Substitutions in a minibinder against a LuxR C-terminal-related transcriptional regulator

The target is a LuxR C-terminal-related transcriptional regulator from Actinomycetes, possibly a single domain of it.

Target sequence: MRTPDADKPLTELDARILEGIANGESNVQLAGRLHLSRQGIEYRVAALLRKLQAPNRTALIARAYTLGLFGKRAWPPKVRSEFVR

Starting binder sequence: HPPYLSGDYRFLVEFRSFLKSAPEVFDPEGLSELDRELRELYEYAKRNRLSAMEVLERLKKILEKYRGHISEEAYNMLRKYILDTMEEVAAAQ

Predicted structure:
């Protein structure tokens, strides 16, 4: 891996957003549950797409599984704590 | 009912949190100075009871000032956040 890893660790909020998306939550539902603005969720989802190099929301979750960010066989999905700063 | 309605400038607090979430998209000194200007804007806005729109216009100008210190992708995302927030504030009036 040649890229700088300065943005590799997920924040707690990144993890909660990934979990919500994987569990079928909309941005409006995420904003309400996480007590954030809709715009703030949109910004953070866009940032996650770029961080994980995913072109869209479906690919984002596929990438998260490929990278091993979720626990195996866990439902609902949970981000493994070793990836959370 | 979103928790970041205007009136106490929570969008500015939220904006500052983006800087801390991904500091790598800024140069370090640019990030420090940007955050300082945002803190000063918040204090000035509270003291002078600026409208949400007045603060958002000033936030947009501050973002432009630091454009050279921000990756192009991050700049576009931050600008979109500001513009979308302006639309929401305008629609709430």
């Amino acid at each position: 891996m040649r890229t700088p890893d300065a943005d590799k660790p997920l924040t707690e909020l990144d993890a909660r957003i990934l979990e919500g998306i994987a569990n079928g939550e909309s941005n409006v539902q995420l904003a309400g549950r996480l007590h954030l603005s809709r715009q703030g969720i949109e910004y953070r989802v866009a940032a996650l797409l770029r961080k994980l190099q995913a072109p869209n929301r479906t690919a984002l979750i596929a990438r998260a599984y490929t990278l091993g960010l979720f626990g195996k066989r866990a439902w609902p999905p949970k981000v493994r704590s070793e990836f959370v700063r | 009912h979103p928790p970041y309605l205007s009136g106490d400038y929570r969008f500015l607090v939220e904006f500052r949190s983006f800087l801390k979430s991904a500091p790598e998209v800024f140069d370090p000194e640019g990030l420090s100075e940007l955050d300082r200007e945002l803190r000063e804007l918040y204090e000035y806005a509270k003291r002078n009871r600026l409208s949400a729109m007045e603060v958002l216009e000033r936030l947009k100008k501050i973002l432009e000032k630091y454009r050279g210190h921000i990756s192009e992708e991050a700049y576009n995302m931050l600008r979109k956040y500001i513009l979308d927030t302006m639309e929401e504030v305008a629609a709430a009036q």

All structures and outcomes described here are computed predictions, and none has been measured in a laboratory.

Step 1 introduces A22->N in a loop of the binder, and predicted affinity falls sharply. A22 has no steady contact with the target, and the asparagine variant cannot be placed on the target with confidence, so the contacts do not explain the loss. The starting sequence remains the working design, the best so far, on which each new substitution is made and against which it is judged.

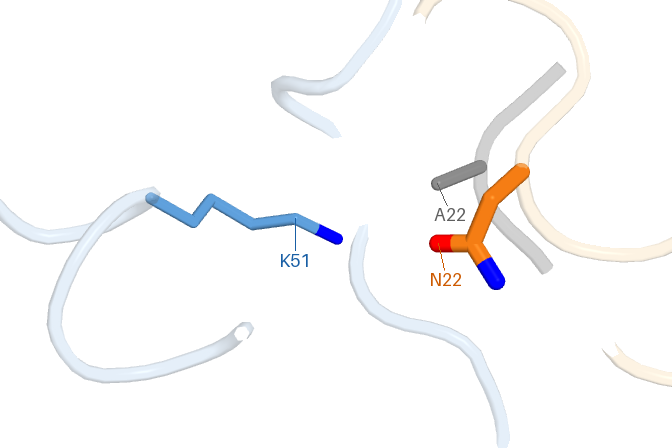
A22->N is overlaid on the earlier design's pose near target K51, with the old side chain in gray, the new one in orange and the target's residues in blue. Throughout, dashed lines are the polar contacts of just the one model drawn; the text follows the consensus of the predictions, so the two can differ.

Step 2, M77->I in binder helix 4, is expected to reduce affinity greatly. The methionine lies against target Y43, A46 and A47, a largely nonpolar patch of helical surface, whereas the variant has no reliable bound arrangement. Isoleucine is also hydrophobic, but it branches next to the backbone and may fit poorly where a flexible, unbranched chain fits well. M77 is retained.

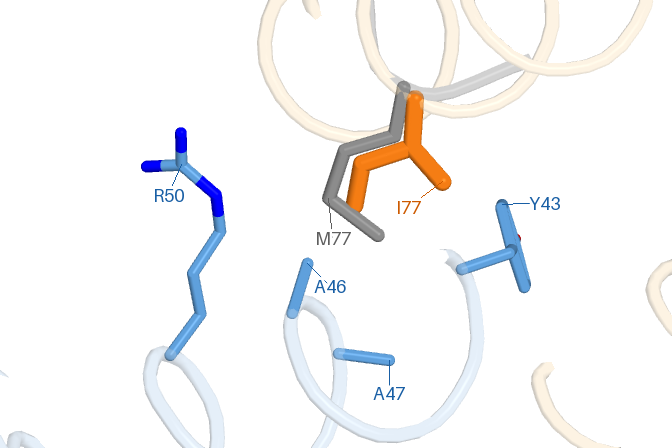
M77->I is superimposed on the earlier pose, with target Y43, A46, A47 and R50.

In step 3, D84->E in helix 4 gives a large predicted loss. Binder D84 sits close to target E42, which is also negatively charged. Glutamate carries the same charge on a longer side chain and might worsen the repulsion, although the modelled complex is too uncertain to show this. The working design is unchanged.

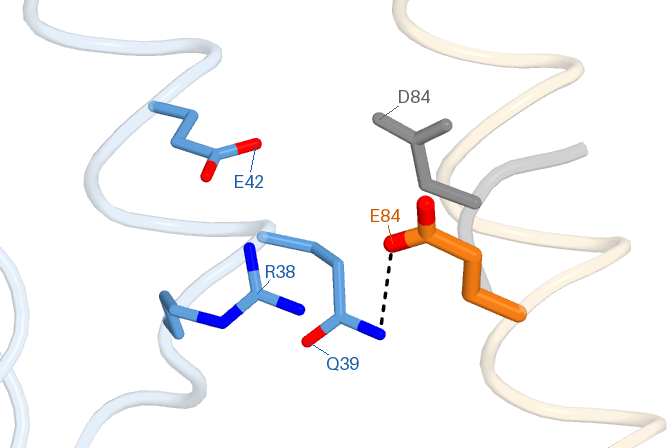
D84->E is shown with target R38, Q39 and E42.

Step 4 combines P3->F/M77->L, and predicted binding is stronger. In the binder's N-terminal loop, P3 makes no lasting contact, while the larger phenylalanine rests against target S37. In helix 4, leucine keeps the methionine's contacts with target Y43 and A46 but not the one with A47. The gain could come from the surface covered by the new ring, from the fit of leucine, or from both, since the two arrive together. Both substitutions enter the working design.

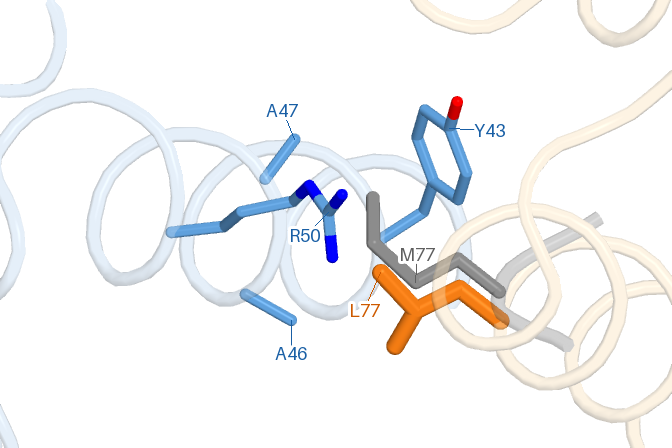
M77->L is shown with target Y43, A46, A47 and R50.

Step 5 makes the substitution L77->A, which leaves predicted affinity about the same. Leucine touches target Y43 and A46, and alanine reaches only Y43. A large side chain therefore seems unnecessary here, and alanine's strong preference for helices may offset the smaller contact. With no clear gain from the change, the working design keeps L77.

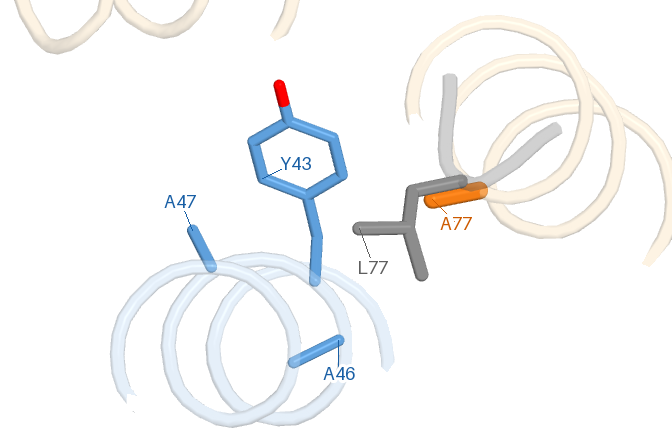
L77->A appears beside target Y43, A46 and A47.

Step 6 applies A22->N to the design that now carries F3 and L77, and predicted binding is much weaker. As in step 1, the loop alanine has no regular partner on the target, and the variant yields no dependable complex from which to read a cause. The alanine stays.

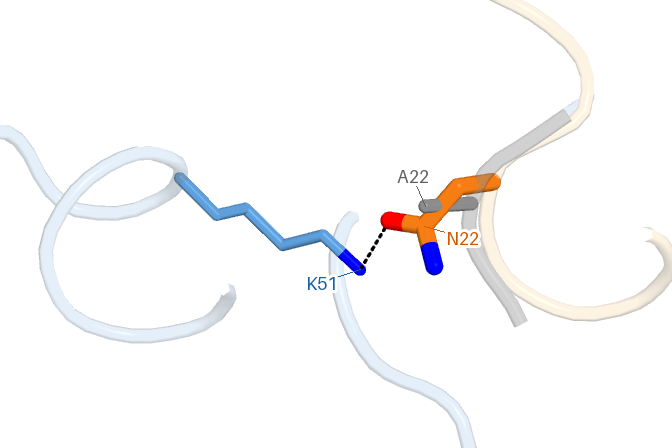
A22->N is shown with target K51.

In step 7, E14->S in binder helix 1 is expected to reduce affinity substantially. The glutamate forms hydrogen bonds with both the backbone and the side chain of target S37, a loop residue. With serine, the binder's position on the target becomes uncertain. Serine can form hydrogen bonds, but its short, neutral side chain probably cannot replace a carboxylate that reaches across to this loop. E14 is kept.

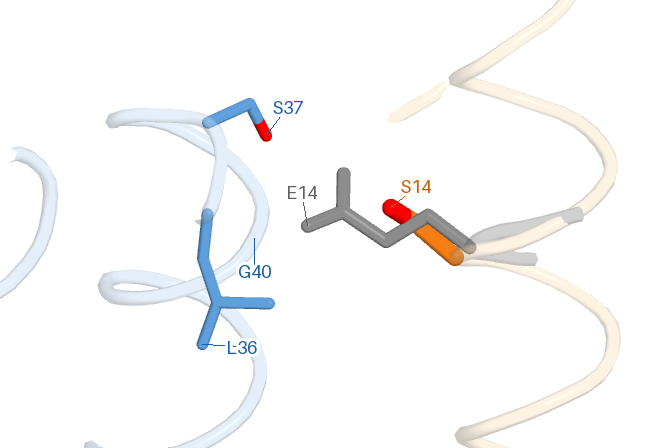
E14->S is laid over the earlier pose, with target L36, S37 and G40.

Step 8 tests E88->Q in helix 4, and predicted affinity falls steeply. In the working design, E88 forms a salt bridge with target R38, while the glutamine variant has no well-defined binding mode. Because glutamine is nearly the same size and shape as glutamate, the result points to the negative charge as the feature that matters. The substitution is dropped.

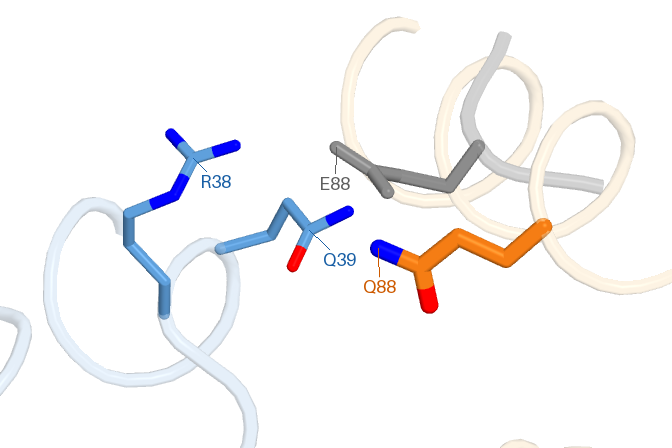
E88->Q is drawn with target R38 and Q39.

Step 9 pairs Y4->D/D84->E, with a large predicted loss. Beforehand, Y4 in the binder's N-terminal loop only grazes target Q39, and binder D84 lies against Q39 while staying near target E42. Afterwards, no contacts can be assigned reliably. D84->E was already unfavorable alone in step 3 and may be enough to account for the result, so the effect of replacing the tyrosine is unresolved. Neither substitution is carried forward.

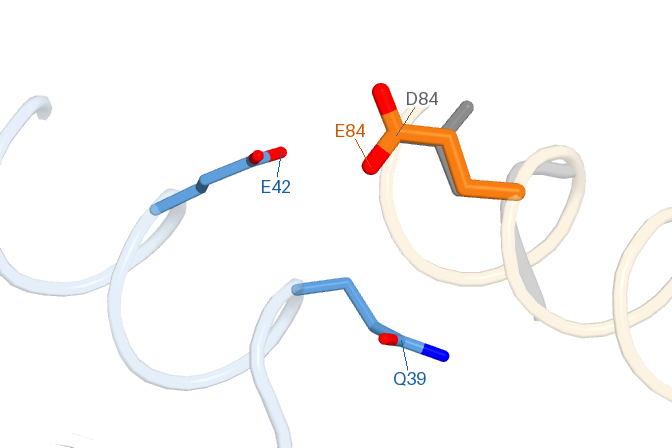
D84->E is overlaid on the earlier pose beside target Q39 and E42.

Step 10 introduces A74->D in helix 4, and predicted affinity rises. The alanine has no steady contact, whereas aspartate forms a salt bridge with target R50. That arginine already pairs with binder E73 in the starting complex, and its guanidinium group can engage more than one carboxylate. The gain plausibly comes from adding a complementary charge without giving up a contact at this position. D74 joins F3 and L77 in the working design.

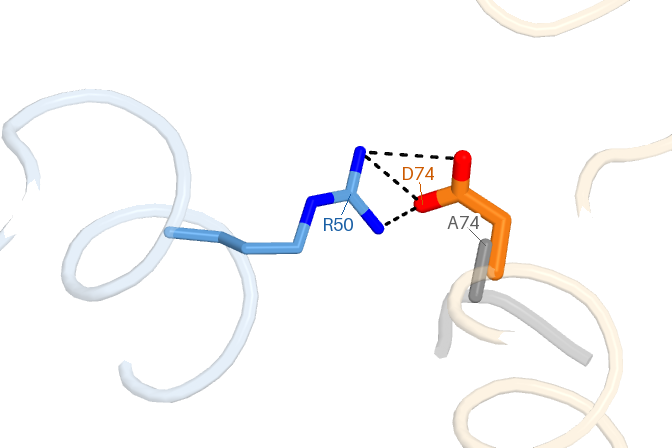
A74->D is shown with target R50.

In step 11, L77->I makes predicted binding far weaker. Leucine contacts target Y43 and A46, and isoleucine retains only Y43. Losing A46 is not a sufficient explanation, because alanine loses it in step 5 at little predicted cost. Taken with step 2, the result suggests a problem with isoleucine's shape: branching at the beta carbon is less favorable in a helix and may crowd this part of the interface. Methionine, leucine and alanine all lack that branch. L77 remains.

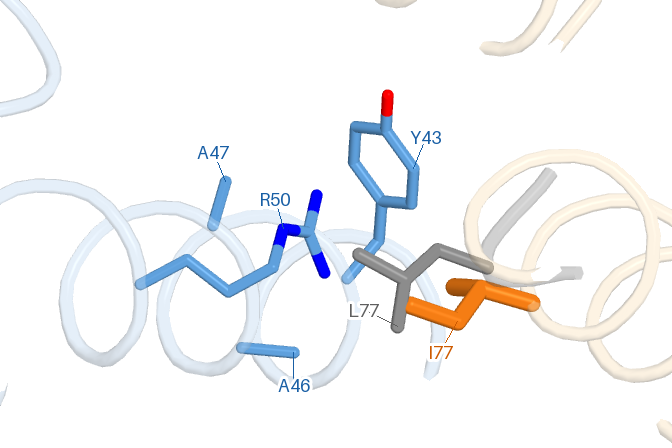
L77->I appears with target Y43, A46, A47 and R50.

Step 12, E24->T in a binder loop, is expected to reduce affinity. The glutamate forms a salt bridge with R85, the last residue of the target sequence, and threonine makes no persistent contact. The substitution both shortens the side chain and removes its charge, so either change could be responsible. The working design retains E24.

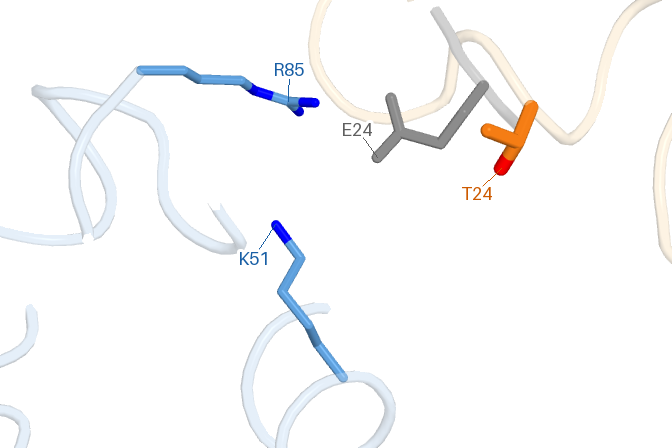
E24->T is drawn with target K51 and R85.

Step 13 tries E24->D, and predicted affinity is essentially unchanged. Like threonine, aspartate loses the salt bridge to target R85 and finds no other steady partner, so that bridge alone does not explain step 12. A reading that fits both variants is that negative charge near this basic part of the target helps even without a fixed ion pair. E24 again stays in place.

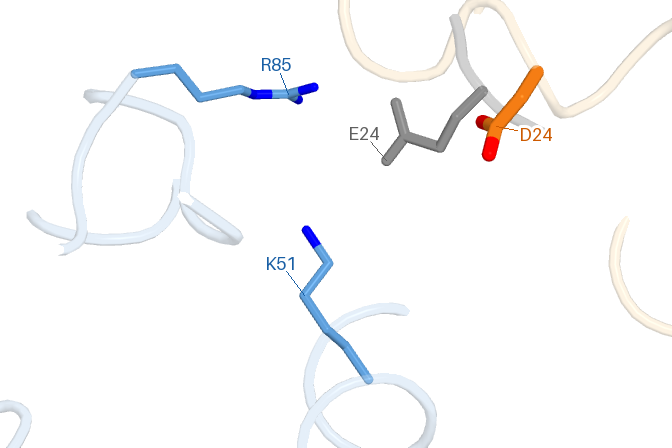
E24->D is shown with target K51 and R85.

Step 14 combines Y4->S/E88->L, and predicted affinity falls by a wide margin. In the current working design, Y4 rests on target S37 and forms a hydrogen bond with target Q39, and serine maintains neither interaction. Leucine at binder position 88 exchanges the salt bridge to target R38 for a glancing contact with Q39. The loss cannot be divided between the two substitutions, though it agrees with the preference for charge at position 88 inferred in step 8. Both are discarded.

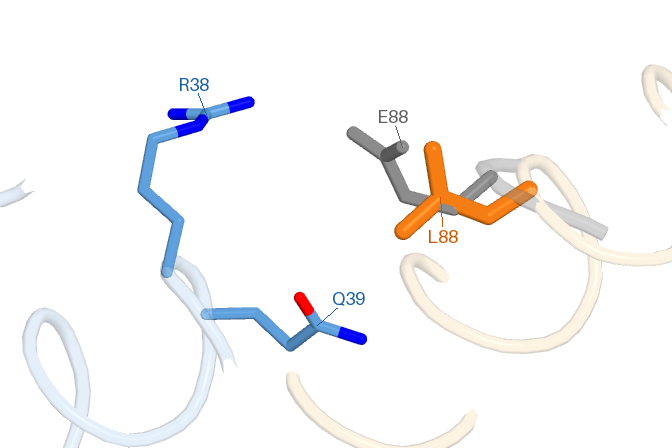
E88->L appears beside target R38 and Q39.

In step 15, E14->D brings a large predicted loss. Binder E14 lies against target L36 and makes its hydrogen bonds to the backbone and side chain of S37, while the aspartate variant cannot be positioned with confidence. Aspartate preserves the charge but is one methylene group shorter. Charge alone thus appears insufficient here, probably because hydrogen bonds depend closely on distance and angle. The glutamate is retained.

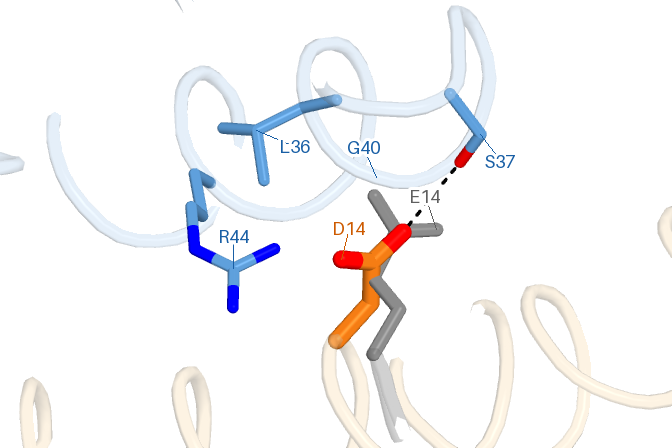
E14->D is shown with target L36, S37, G40 and R44.

Step 16 tests E14->L, and predicted binding is much weaker. Leucine could in principle pack against target L36 as the glutamate does, but its side chain cannot form hydrogen bonds with S37, and no trustworthy complex emerges. Together with the serine and aspartate variants, this suggests that the site needs both the reach and the polar tip of glutamate. The working design is unchanged.

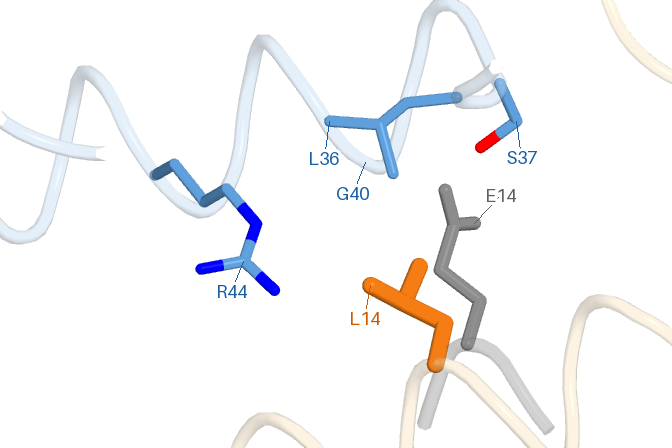
E14->L is superimposed on the earlier pose, with target L36, S37, G40 and R44.

Step 17 applies A22->N to the design carrying F3, D74 and L77, and it is expected to enhance affinity. Where alanine has no stable contact, the asparagine forms a hydrogen bond with target K51, a likely source of the gain, since an amide oxygen readily accepts a hydrogen bond from lysine. The same substitution gives large predicted losses in steps 1 and 6, and the only sequence difference from step 6 is D74. Its salt bridge to target R50 may steady the binder so that N22 can meet the neighboring K51, although the contacts do not establish this. N22 is carried forward.

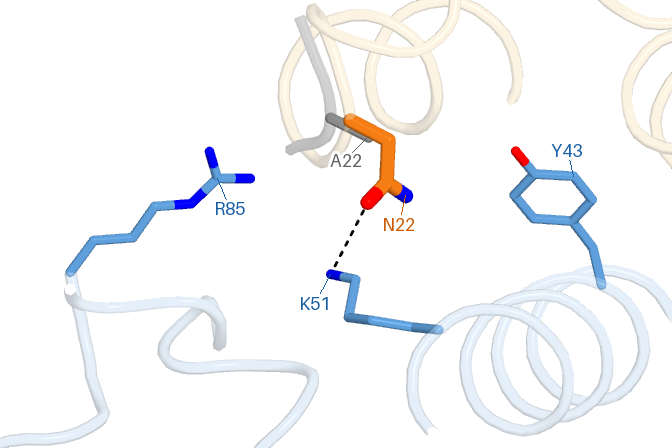
A22->N is drawn with target Y43, K51 and R85.

The best design overall carries P3->F/A22->N/A74->D/M77->L. Its predicted binding is much stronger than that of the starting binder, and its interface is modelled with confidence.

Final binder sequence: HPFYLSGDYRFLVEFRSFLKSNPEVFDPEGLSELDRELRELYEYAKRNRLSAMEVLERLKKILEKYRGHISEEDYNLLRKYILDTMEEVAAAQ

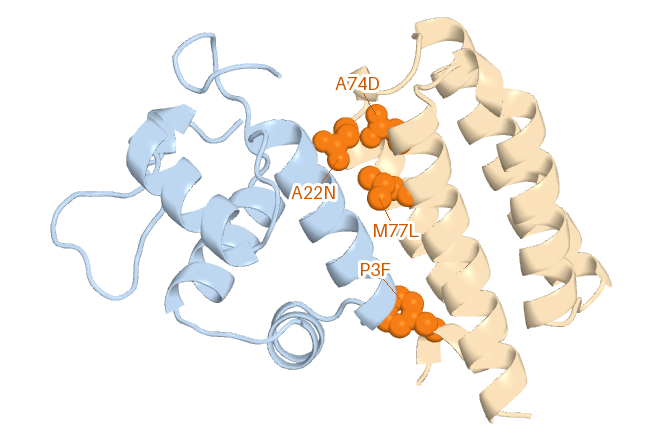
The whole final complex is shown with the target in pale blue, the binder in pale orange and the side chains that differ from the start as orange spheres.

Against this target, the predictions favor a hydrophobic center surrounded by well-placed polar groups. Binder F18, L77 and L78 gather around target Y43, with F18 also covering target G40 and R44, and binder Y81 lying on target Q39 and G40. Of these binder positions only 77 is varied, and it accepts methionine, leucine or alanine but not the beta-branched isoleucine. At the target's L36 and S37 loop, the predictions strongly favor glutamate at binder position 14 over serine, aspartate or leucine. Binder F3 covers the same loop, though its benefit is seen only together with L77. Further hydrogen bonds, not tested individually, run from binder Y4 and T85 to target Q39 and from binder S17 and S21 to target R44.

Around this center, the predictions favor acidic binder residues facing the target's arginines: E73 and D74 at R50, E88 at R38, and glutamate or aspartate at position 24 near R85. Target E42 pairs with binder K80, and lengthening the nearby binder D84 to glutamate is disfavored, as are the neutral replacements tried at positions 24 and 88. Asparagine at binder position 22 adds a hydrogen bond to target K51, but it is favored only in the design that already contains D74.